# Mutating a minibinder against a bacterial NADH-quinone oxidoreductase

The target was a bacterial NADH-quinone oxidoreductase, possibly just one domain of it.

Target sequence: MTDEQKYAVSEIVKSALGGMVVSIDQPRPNRIYVLVDQKDFPAAAKVVYEQLGGRLATSTALEVRDAVELIYHFMLETEMVLCNLKTLVMKPELKVGSVGAFLPGADWIEREMAEMYGVTFEGHPDPRHLLLPDGWPEGNYPMRKDFPQQPGTESGETKPVVY

Starting minibinder, 85 residues: GRPRGIPAEDRQRYALRLLVIGSHLENGRMPVEEARRKLMRIRRELARKGIDQEDIDSAIRIIEANPDNREAVVEVFFDLFDRFQ

Structure prediction before any mutation:
């Protein structure tokens, strides 16, 4: 596809997601960033997967001041365009619908995110700890800013979780 | 060219790490120096495994030659992602 044709993919994504789109940006022909509200995230992910034929390559989470930002990196393989679906899961509730039921690769990612950031994925099939030992105290989330850490960690930044 | 001697599952894992770094750089979530440090960590991991590092070394040289060009550094990570997947 030409670069001009790839910019049409952004319009297809925007049209398919419709009113769920909070913002959309395409800094390069092959990379799209779409922000949706957390209430719409499962439906948006389903549209990207089922309607747009996106393959989930990986997901990341990053704590920001008032939320945990989730990014699901979907490859639209026919177009060779990366569709990055973003949402902000707001504090203090930190609740968002699970996509693990229809994206089996997402199941493991959601368990790790729940364990590390304290995000509750509603409808998640197995909430057991993946990385932390059994008996780890609830409320102690290693990738959050309020976790006891070495002095000198910069405020407002946490280590991204990469699967 | 694909990196030589890297098992397919490791190559995919490195590809995904490179993708995330590139995306965080592009979204302004990561400073260039942090991205460079993460790339050096990948280089060290490959070296410990005895895996050819030519693509990583070439990428590091491009980053070091372009210290103030964030956009060029972003493209290095997406080029590496393409090579590794």
């Amino acid at each position: 596809m030409t670069d001009e044709q790839k910019y049409a993919v952004s319009e297809i994504v925007k049209s398919a997601l419709g009113g769920m789109v909070v913002s959309i940006d395409q800094p390069r022909p092959n990379r799209i960033y779409v922000l949706v509200d957390q209430k719409d995230f499962p439906a948006a992910a389903k549209v990207v997967y089922e309607q747009l034929g996106g393959r989930l390559a990986t997901s990341t989470a990053l704590e920001v001041r008032d939320a945990v930002e989730l990014i699901y990196h979907f490859m639209l393989e026919t177009e060779m365009v990366l569709c990055n679906l973003k949402t902000l899961v707001m504090k203090p509730e930190l609740k968002v619908g699970s996509v693990g039921a229809f994206l089996p690769g997402a199941d493991w990612i959601e368990r790790e995110m729940a364990e590390m950031y304290g995000v509750t994925f509603e409808g998640h099939p197995d909430p057991r700890h993946l990385l932390l030992p059994d008996g780890w105290p609830e409320g102690n989330y290693p990738m959050r800013k309020d976790f006891p850490q070495q002095p000198g960690t910069e405020s407002g930044e946490t280590k991204p979780v990469v699967y | 060219g694909r990196p030589r001697g890297i098992p397919a599952e490791d190559r995919q894992r490195y590809a995904l790490r490179l993708l995330v770094i590139g995306s965080h750089l592009e979204n302004g979530r990561m400073p260039v120096e942090e991205a460079r440090r993460k790339l050096m960590r990948i280089r060290r991991e490959l070296a410990r495994k005895g895996i050819d590092q030519e693509d990583i070394d070439s990428a590091i040289r491009i980053i070091e030659a372009n210290p103030d060009n964030r956009e060029a550094v972003v493209e290095v990570f997406f080029d590496l992602f393409d090579r590794f997947q």

The site lay mainly on target strands, which carried hydrophobic residues (A57, L62, M75, L82), polar ones (Y33, T58, T60, H73) and charged ones (R31, R55, E69), with R28 on a neighbouring loop. The binder faced it with helices 1 and 4.

All structures and binding outcomes here were computed, not measured. Each trial was compared with the reference, the best design up to that point.

## Trial 1: S23E

Scored against the reference, S23E was predicted to bind far worse. In helix 1, S23 had hydrogen-bonded to target Y33; with glutamate, no reliable complex emerged. A long, charged side chain probably fitted poorly where a small hydroxyl had sat.

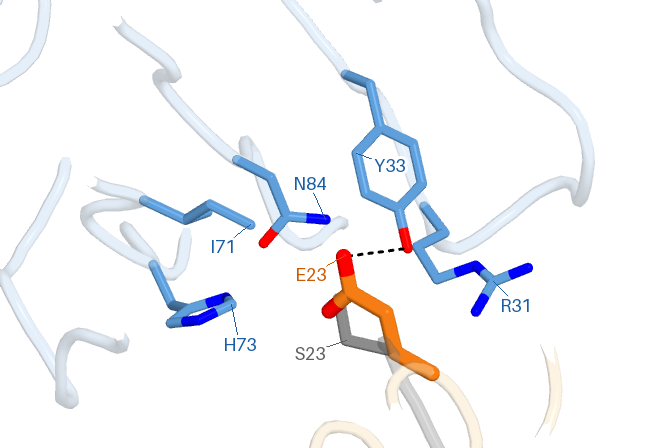
S23E near target Y33, I71 and H73, with the old side chain gray, the new one orange and target residues blue. The close-ups each come from a single predicted structure, whose polar contacts are dashed; the discussion ignores those that don't recur across predictions.

## Trial 2: L19N

The L19N variant showed greatly reduced predicted binding. L19, on helix 1, had rested against target H73 and L82, and the variant could not be placed with confidence. Asparagine is similar in size but polar, suggesting that this patch needed a hydrophobic partner.

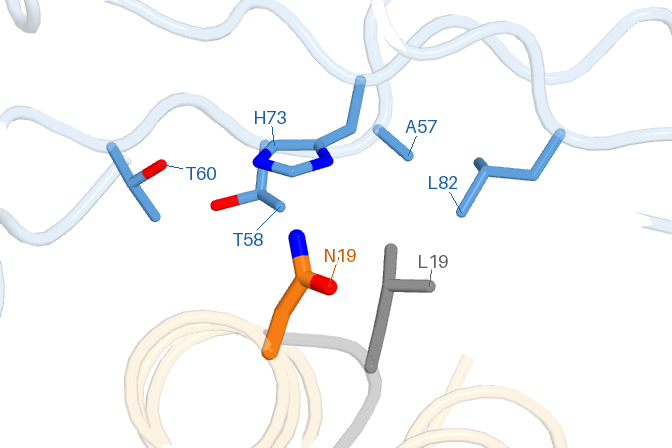
L19N beside target T58, H73 and L82.

## Trial 3: F81I

With F81I, predicted affinity fell far below the reference. F81, on helix 4, had only grazed target M75, yet isoleucine left the binding mode uncertain. So light a contact did not explain the loss.

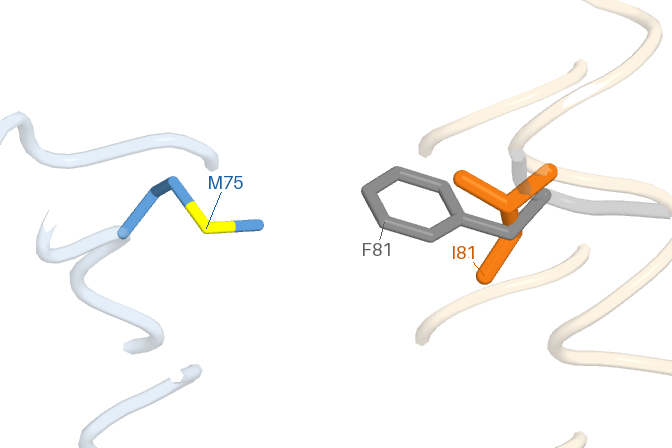
F81I overlaid on the earlier design's pose, near target M75.

## Trial 4: E71R

Here E71R sharply lowered predicted binding. E71, on helix 4, had formed a salt bridge with target R28. Arginine gave no dependable pose, plausibly because it replaced that attraction with repulsion.

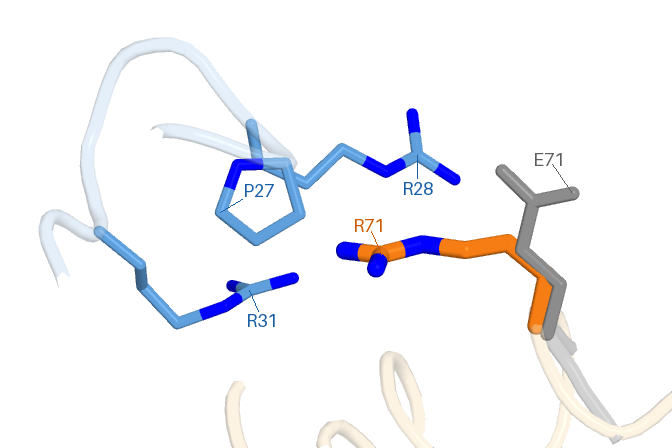
E71R overlaid on the earlier design's pose, near target R28 and R31.

## Trial 5: S23D

The S23D variant was expected to bind the target far worse. As with glutamate, no convincing complex formed in place of the one where S23 bonded to target Y33. Shortening the acid did not help, which pointed to the cost of burying a negative charge here.

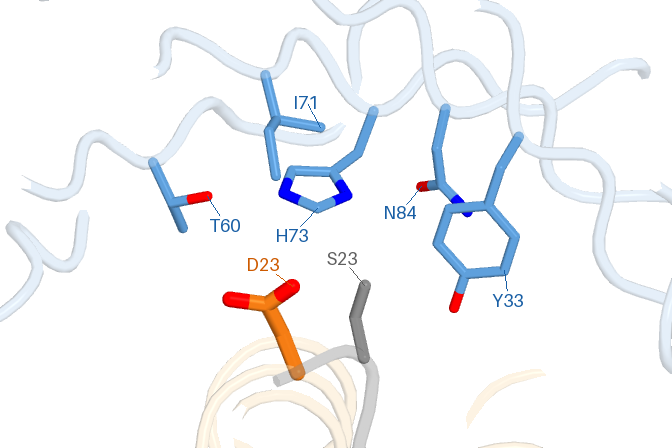
S23D among target Y33, T60 and H73.

## Trial 6: V74W

Against the reference, the modelled binding of V74W was judged far worse. V74, on helix 4, had made only marginal contact with target R31, and tryptophan yielded no trustworthy placement. The bulky ring may have crowded the interface or the binder's own helices.

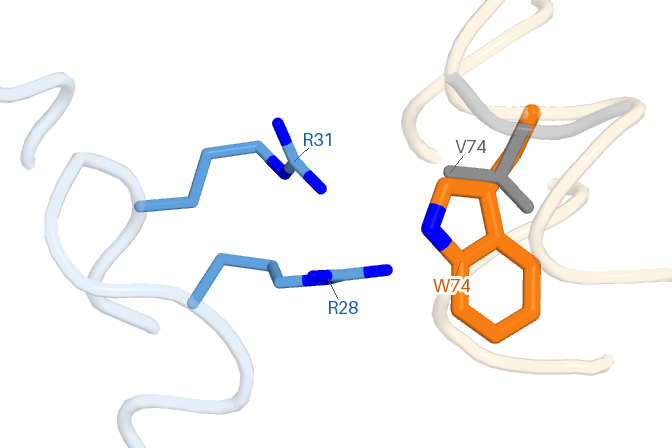
V74W overlaid on the earlier design's pose, near target R28 and R31.

## Trial 7: F81A

The F81A variant showed much weaker predicted binding. Removing the ring that brushed target M75 again left the pose unresolved. Since isoleucine had fared similarly, phenylalanine's size or shape may have mattered, perhaps to the binder's own packing.

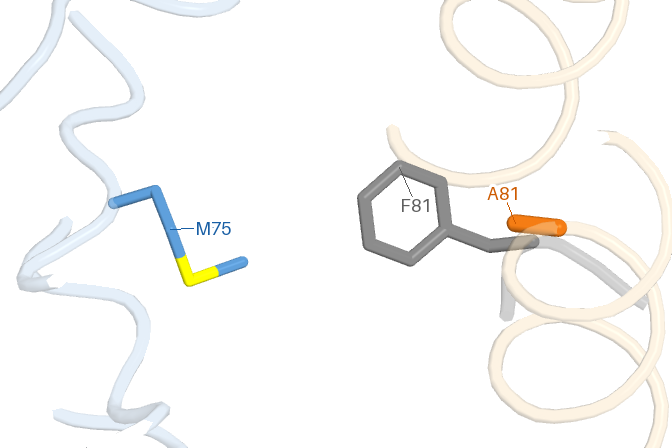
F81A overlaid on the earlier design's pose, near target M75.

## Trial 8: L16N

With L16N, predicted affinity increased relative to the reference. L16, on helix 1, had packed against target A57 and T58. Asparagine kept the T58 contact and hydrogen-bonded to the backbone of A57, a polar group that leucine's side chain could not satisfy. That bond probably helped.

Binder L19 also reached target T58, and binder Q85 bonded to target R55, while binder V20, E26 and N27 lost packing against target T60, P27 and Y33, respectively. L16N became the reference.

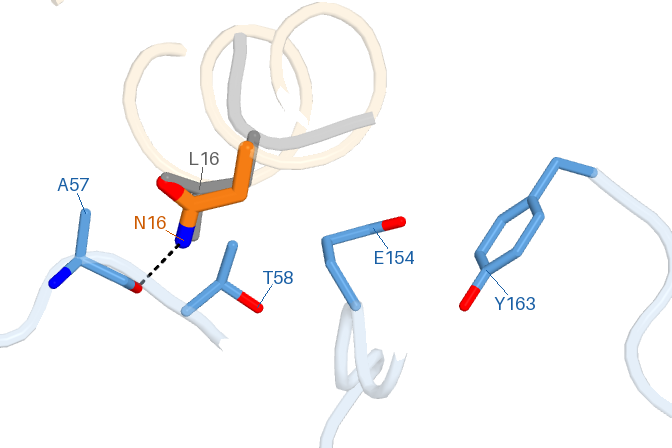
L16N beside target A57 and T58.

## Trial 9: E75L

Here E75L lowered predicted binding substantially. E75, on helix 4, had formed salt bridges with target R28 and R31. Leucine still lay against R28 but offered neither arginine a polar partner, the likely reason for the drop. Binder Q85 also lost its bond to target R55, though binder H24 gained contact with target P160.

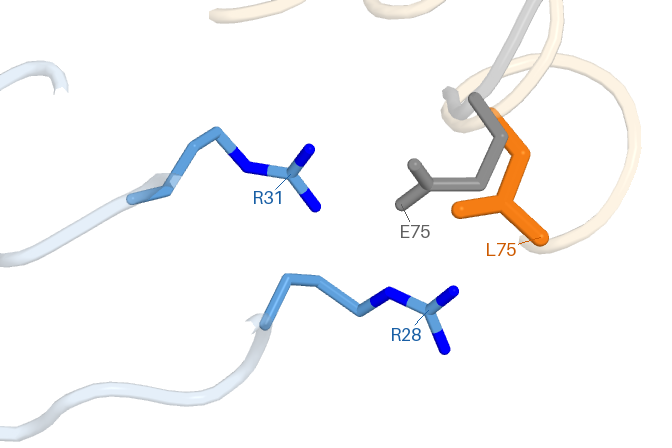
L16N design with E75L, near target R28 and R31.

## Trial 10: R2D

The R2D variant was expected to bind the target better. Neither residue at this binder loop position touched the target consistently, but the salt bridge from binder E71 to target R28, seen in the starting design, reappeared. A more negative binder may have suited the site's arginines, although no direct contact explained the gain. The reference became R2D+L16N.

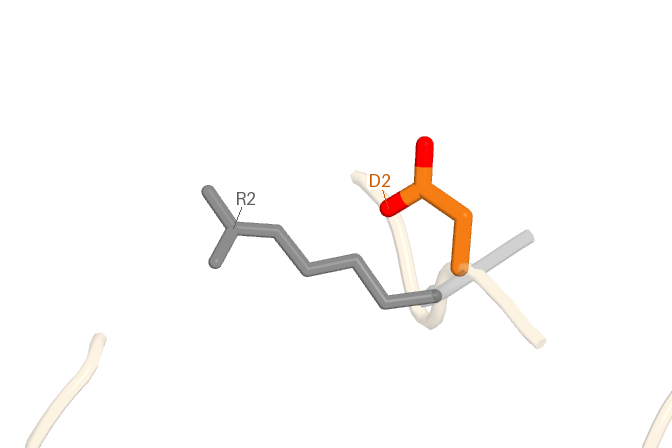
R2D, with no target residue close enough to be drawn.

## Trial 11: H24D

Scored against the reference, H24D was predicted to bind worse. H24, on helix 1, had covered target T60 and L62, whereas the shorter, charged aspartate only skimmed T60. Binder S23 lost its hold on T60 too, and the bridge from binder E71 to target R28 disappeared. New packing by binder V20 on target T60 and binder E26 on target R31 apparently did not compensate.

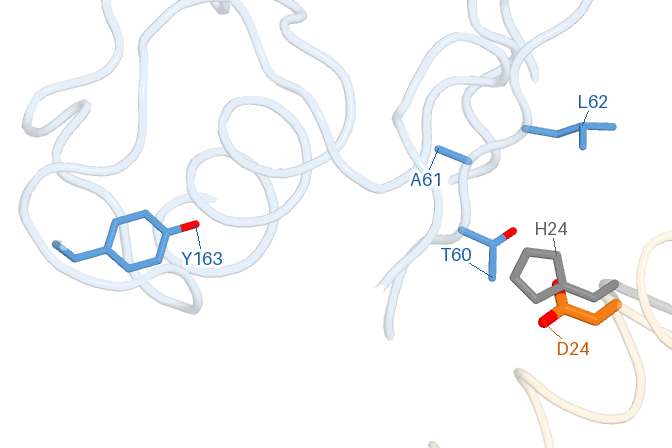
H24D beside target T60 and L62.

## Trial 12: E75R

The E75R variant showed greatly reduced predicted binding. The salt bridges to target R28 and R31 gave way to a positive charge close to R28. As at binder position 71, repulsion between arginines was the likely cause.

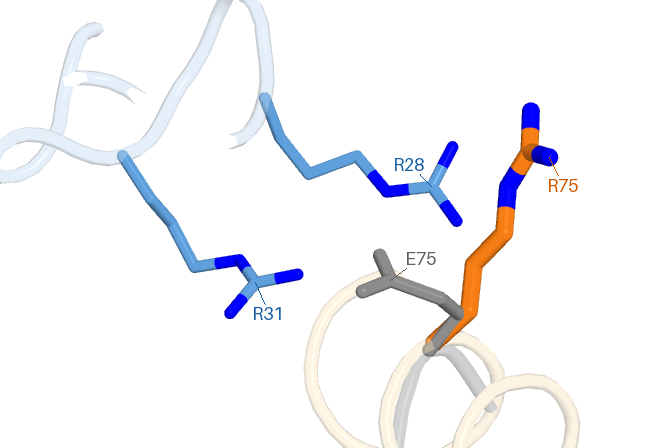
E75R near target R28 and R31.

## Trial 13: L19F

With L19F, predicted affinity dropped well below the reference. Leucine had fitted against target T58, H73 and L82, but phenylalanine produced no reliable complex. Hydrophobicity alone seemed insufficient, and the rigid ring was probably too large.

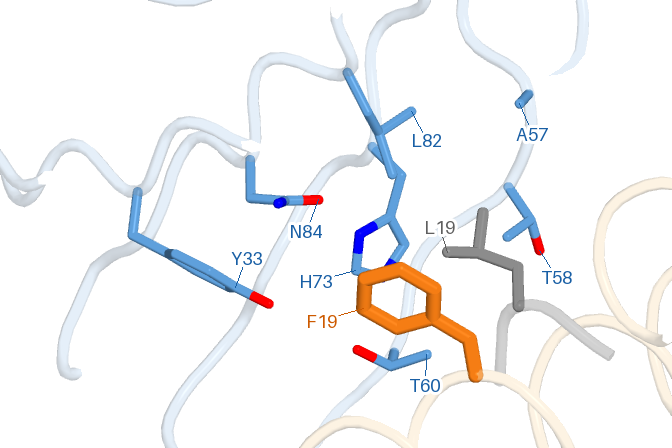
L19F among target T58, H73 and L82.

## Trial 14: E75N

Here E75N kept predicted binding about steady. Asparagine gave up both salt bridges but packed against target R28 and hydrogen-bonded to R31. Binder F81 gained contact with target A57, while binder E71 lost its bridge to R28.

Set beside leucine and arginine, this suggested that position 75 needed a hydrogen-bond acceptor more than a full negative charge. The reference kept E75.

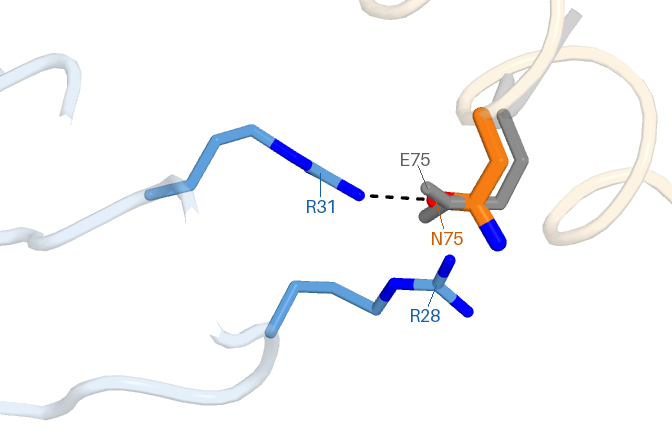
E75N near target R28 and R31.

## Trial 15: L19S

The L19S variant was expected to bind the target far worse. Serine abandoned target T58 and H73 and scarcely reached L82, and the binder shifted. Binder S23 moved from target T60 to Y33, and binder F78 left target L82, while binder N16 and E26 gained packing on target A57 and R31, respectively. All three replacements of L19 thus pointed to a need for a medium-sized hydrophobic side chain.

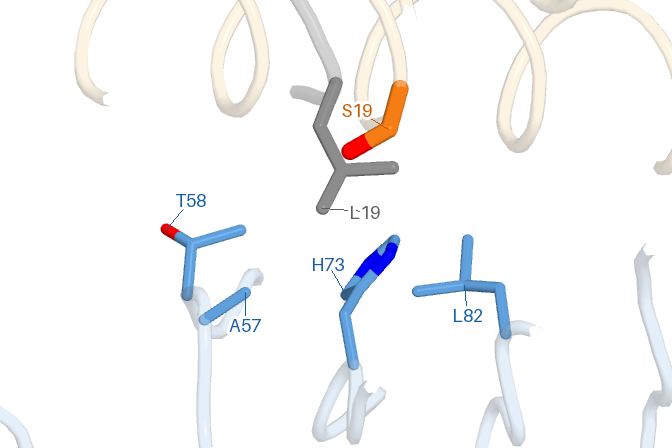
L19S beside target T58, H73 and L82.

## Trial 16: S23T

Against the reference, the modelled binding of S23T was judged better. In the reference, S23 had touched and hydrogen-bonded to target T60; threonine packed against H73 instead. Its extra methyl group probably filled space without the charge that aspartate and glutamate had brought.

Binder R17 and E26 gained packing on target Y163 and R31, respectively, and binder R29 bridged to target E69. Three contacts went: binder L19 with target T58, D82 with target N30, and Q85 with target M75. The reference became R2D+L16N+S23T.

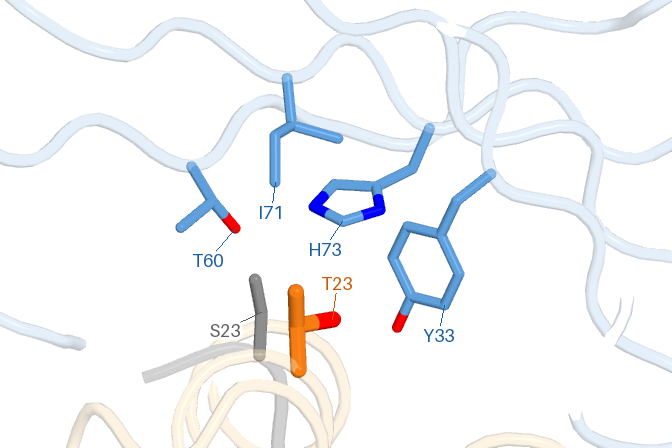
S23T among target Y33, T60 and H73.

## Trial 17: V20F

The V20F variant showed reduced predicted binding. V20, on helix 1, had packed against target T60 and V162; phenylalanine kept T60 but traded V162 for Y163. Binder H24 moved from target T60 to L62, binder F81 left target M75, and binder N16 lost its backbone bond to target A57. The larger ring seemed to disturb its neighbours' fit.

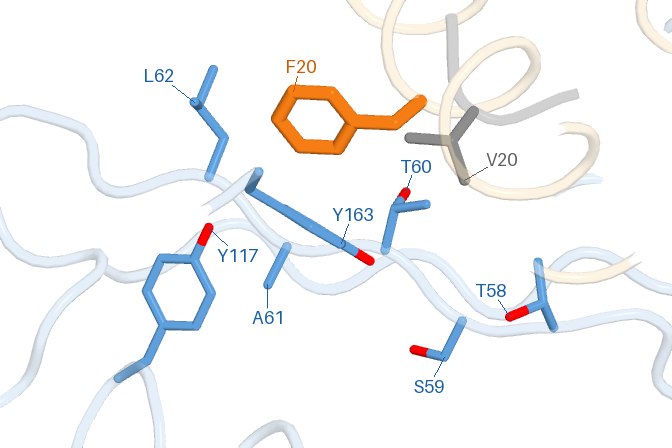
V20F near target T60, L62 and Y163.

## The final design

The best design was R2D+L16N+S23T, which had a confidently modelled interface and was predicted to bind far better than the start.

Final sequence: GDPRGIPAEDRQRYANRLLVIGTHLENGRMPVEEARRKLMRIRRELARKGIDQEDIDSAIRIIEANPDNREAVVEVFFDLFDRFQ

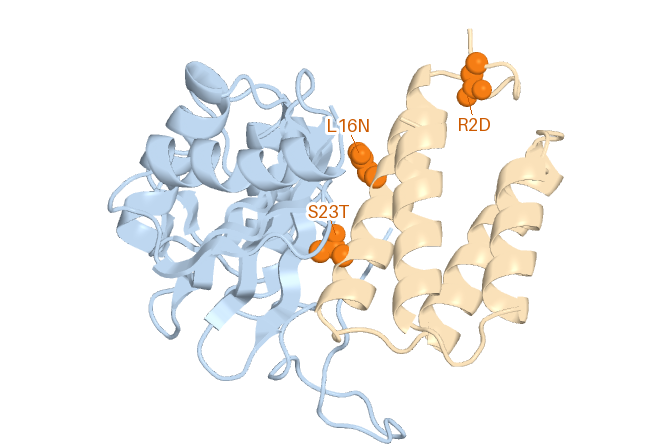
The final complex, with the target pale blue, the binder pale orange and the side chains changed from the start as orange spheres.

## What this target wants

On binder helix 1, the predictions favored closely sized side chains: leucine at 19 against target H73 and L82, valine at 20 against T60 and V162, small, neutral threonine at 23 against H73, and histidine at 24 over T60. Position 16 did better with an amide that could bond to the target's A57 backbone.

On helix 4, they favored partners for target R28 and R31: glutamate at 71, and glutamate or asparagine at 75. Phenylalanine was preferred at 81, where it finally packed against target M75 and L82. Away from the interface, aspartate beat arginine at 2 for uncertain reasons.

Binder E26 and F78 on target R31, R29 on target E69, and Q85 on target R55 also supported the modelled interface, but were never mutated.

The predictions disfavored arginine at binder positions 71 and 75, leucine at 75, acids at 23 and 24, polar residues at 19, large rings at 19, 20 and 74, and smaller aliphatic residues at 81.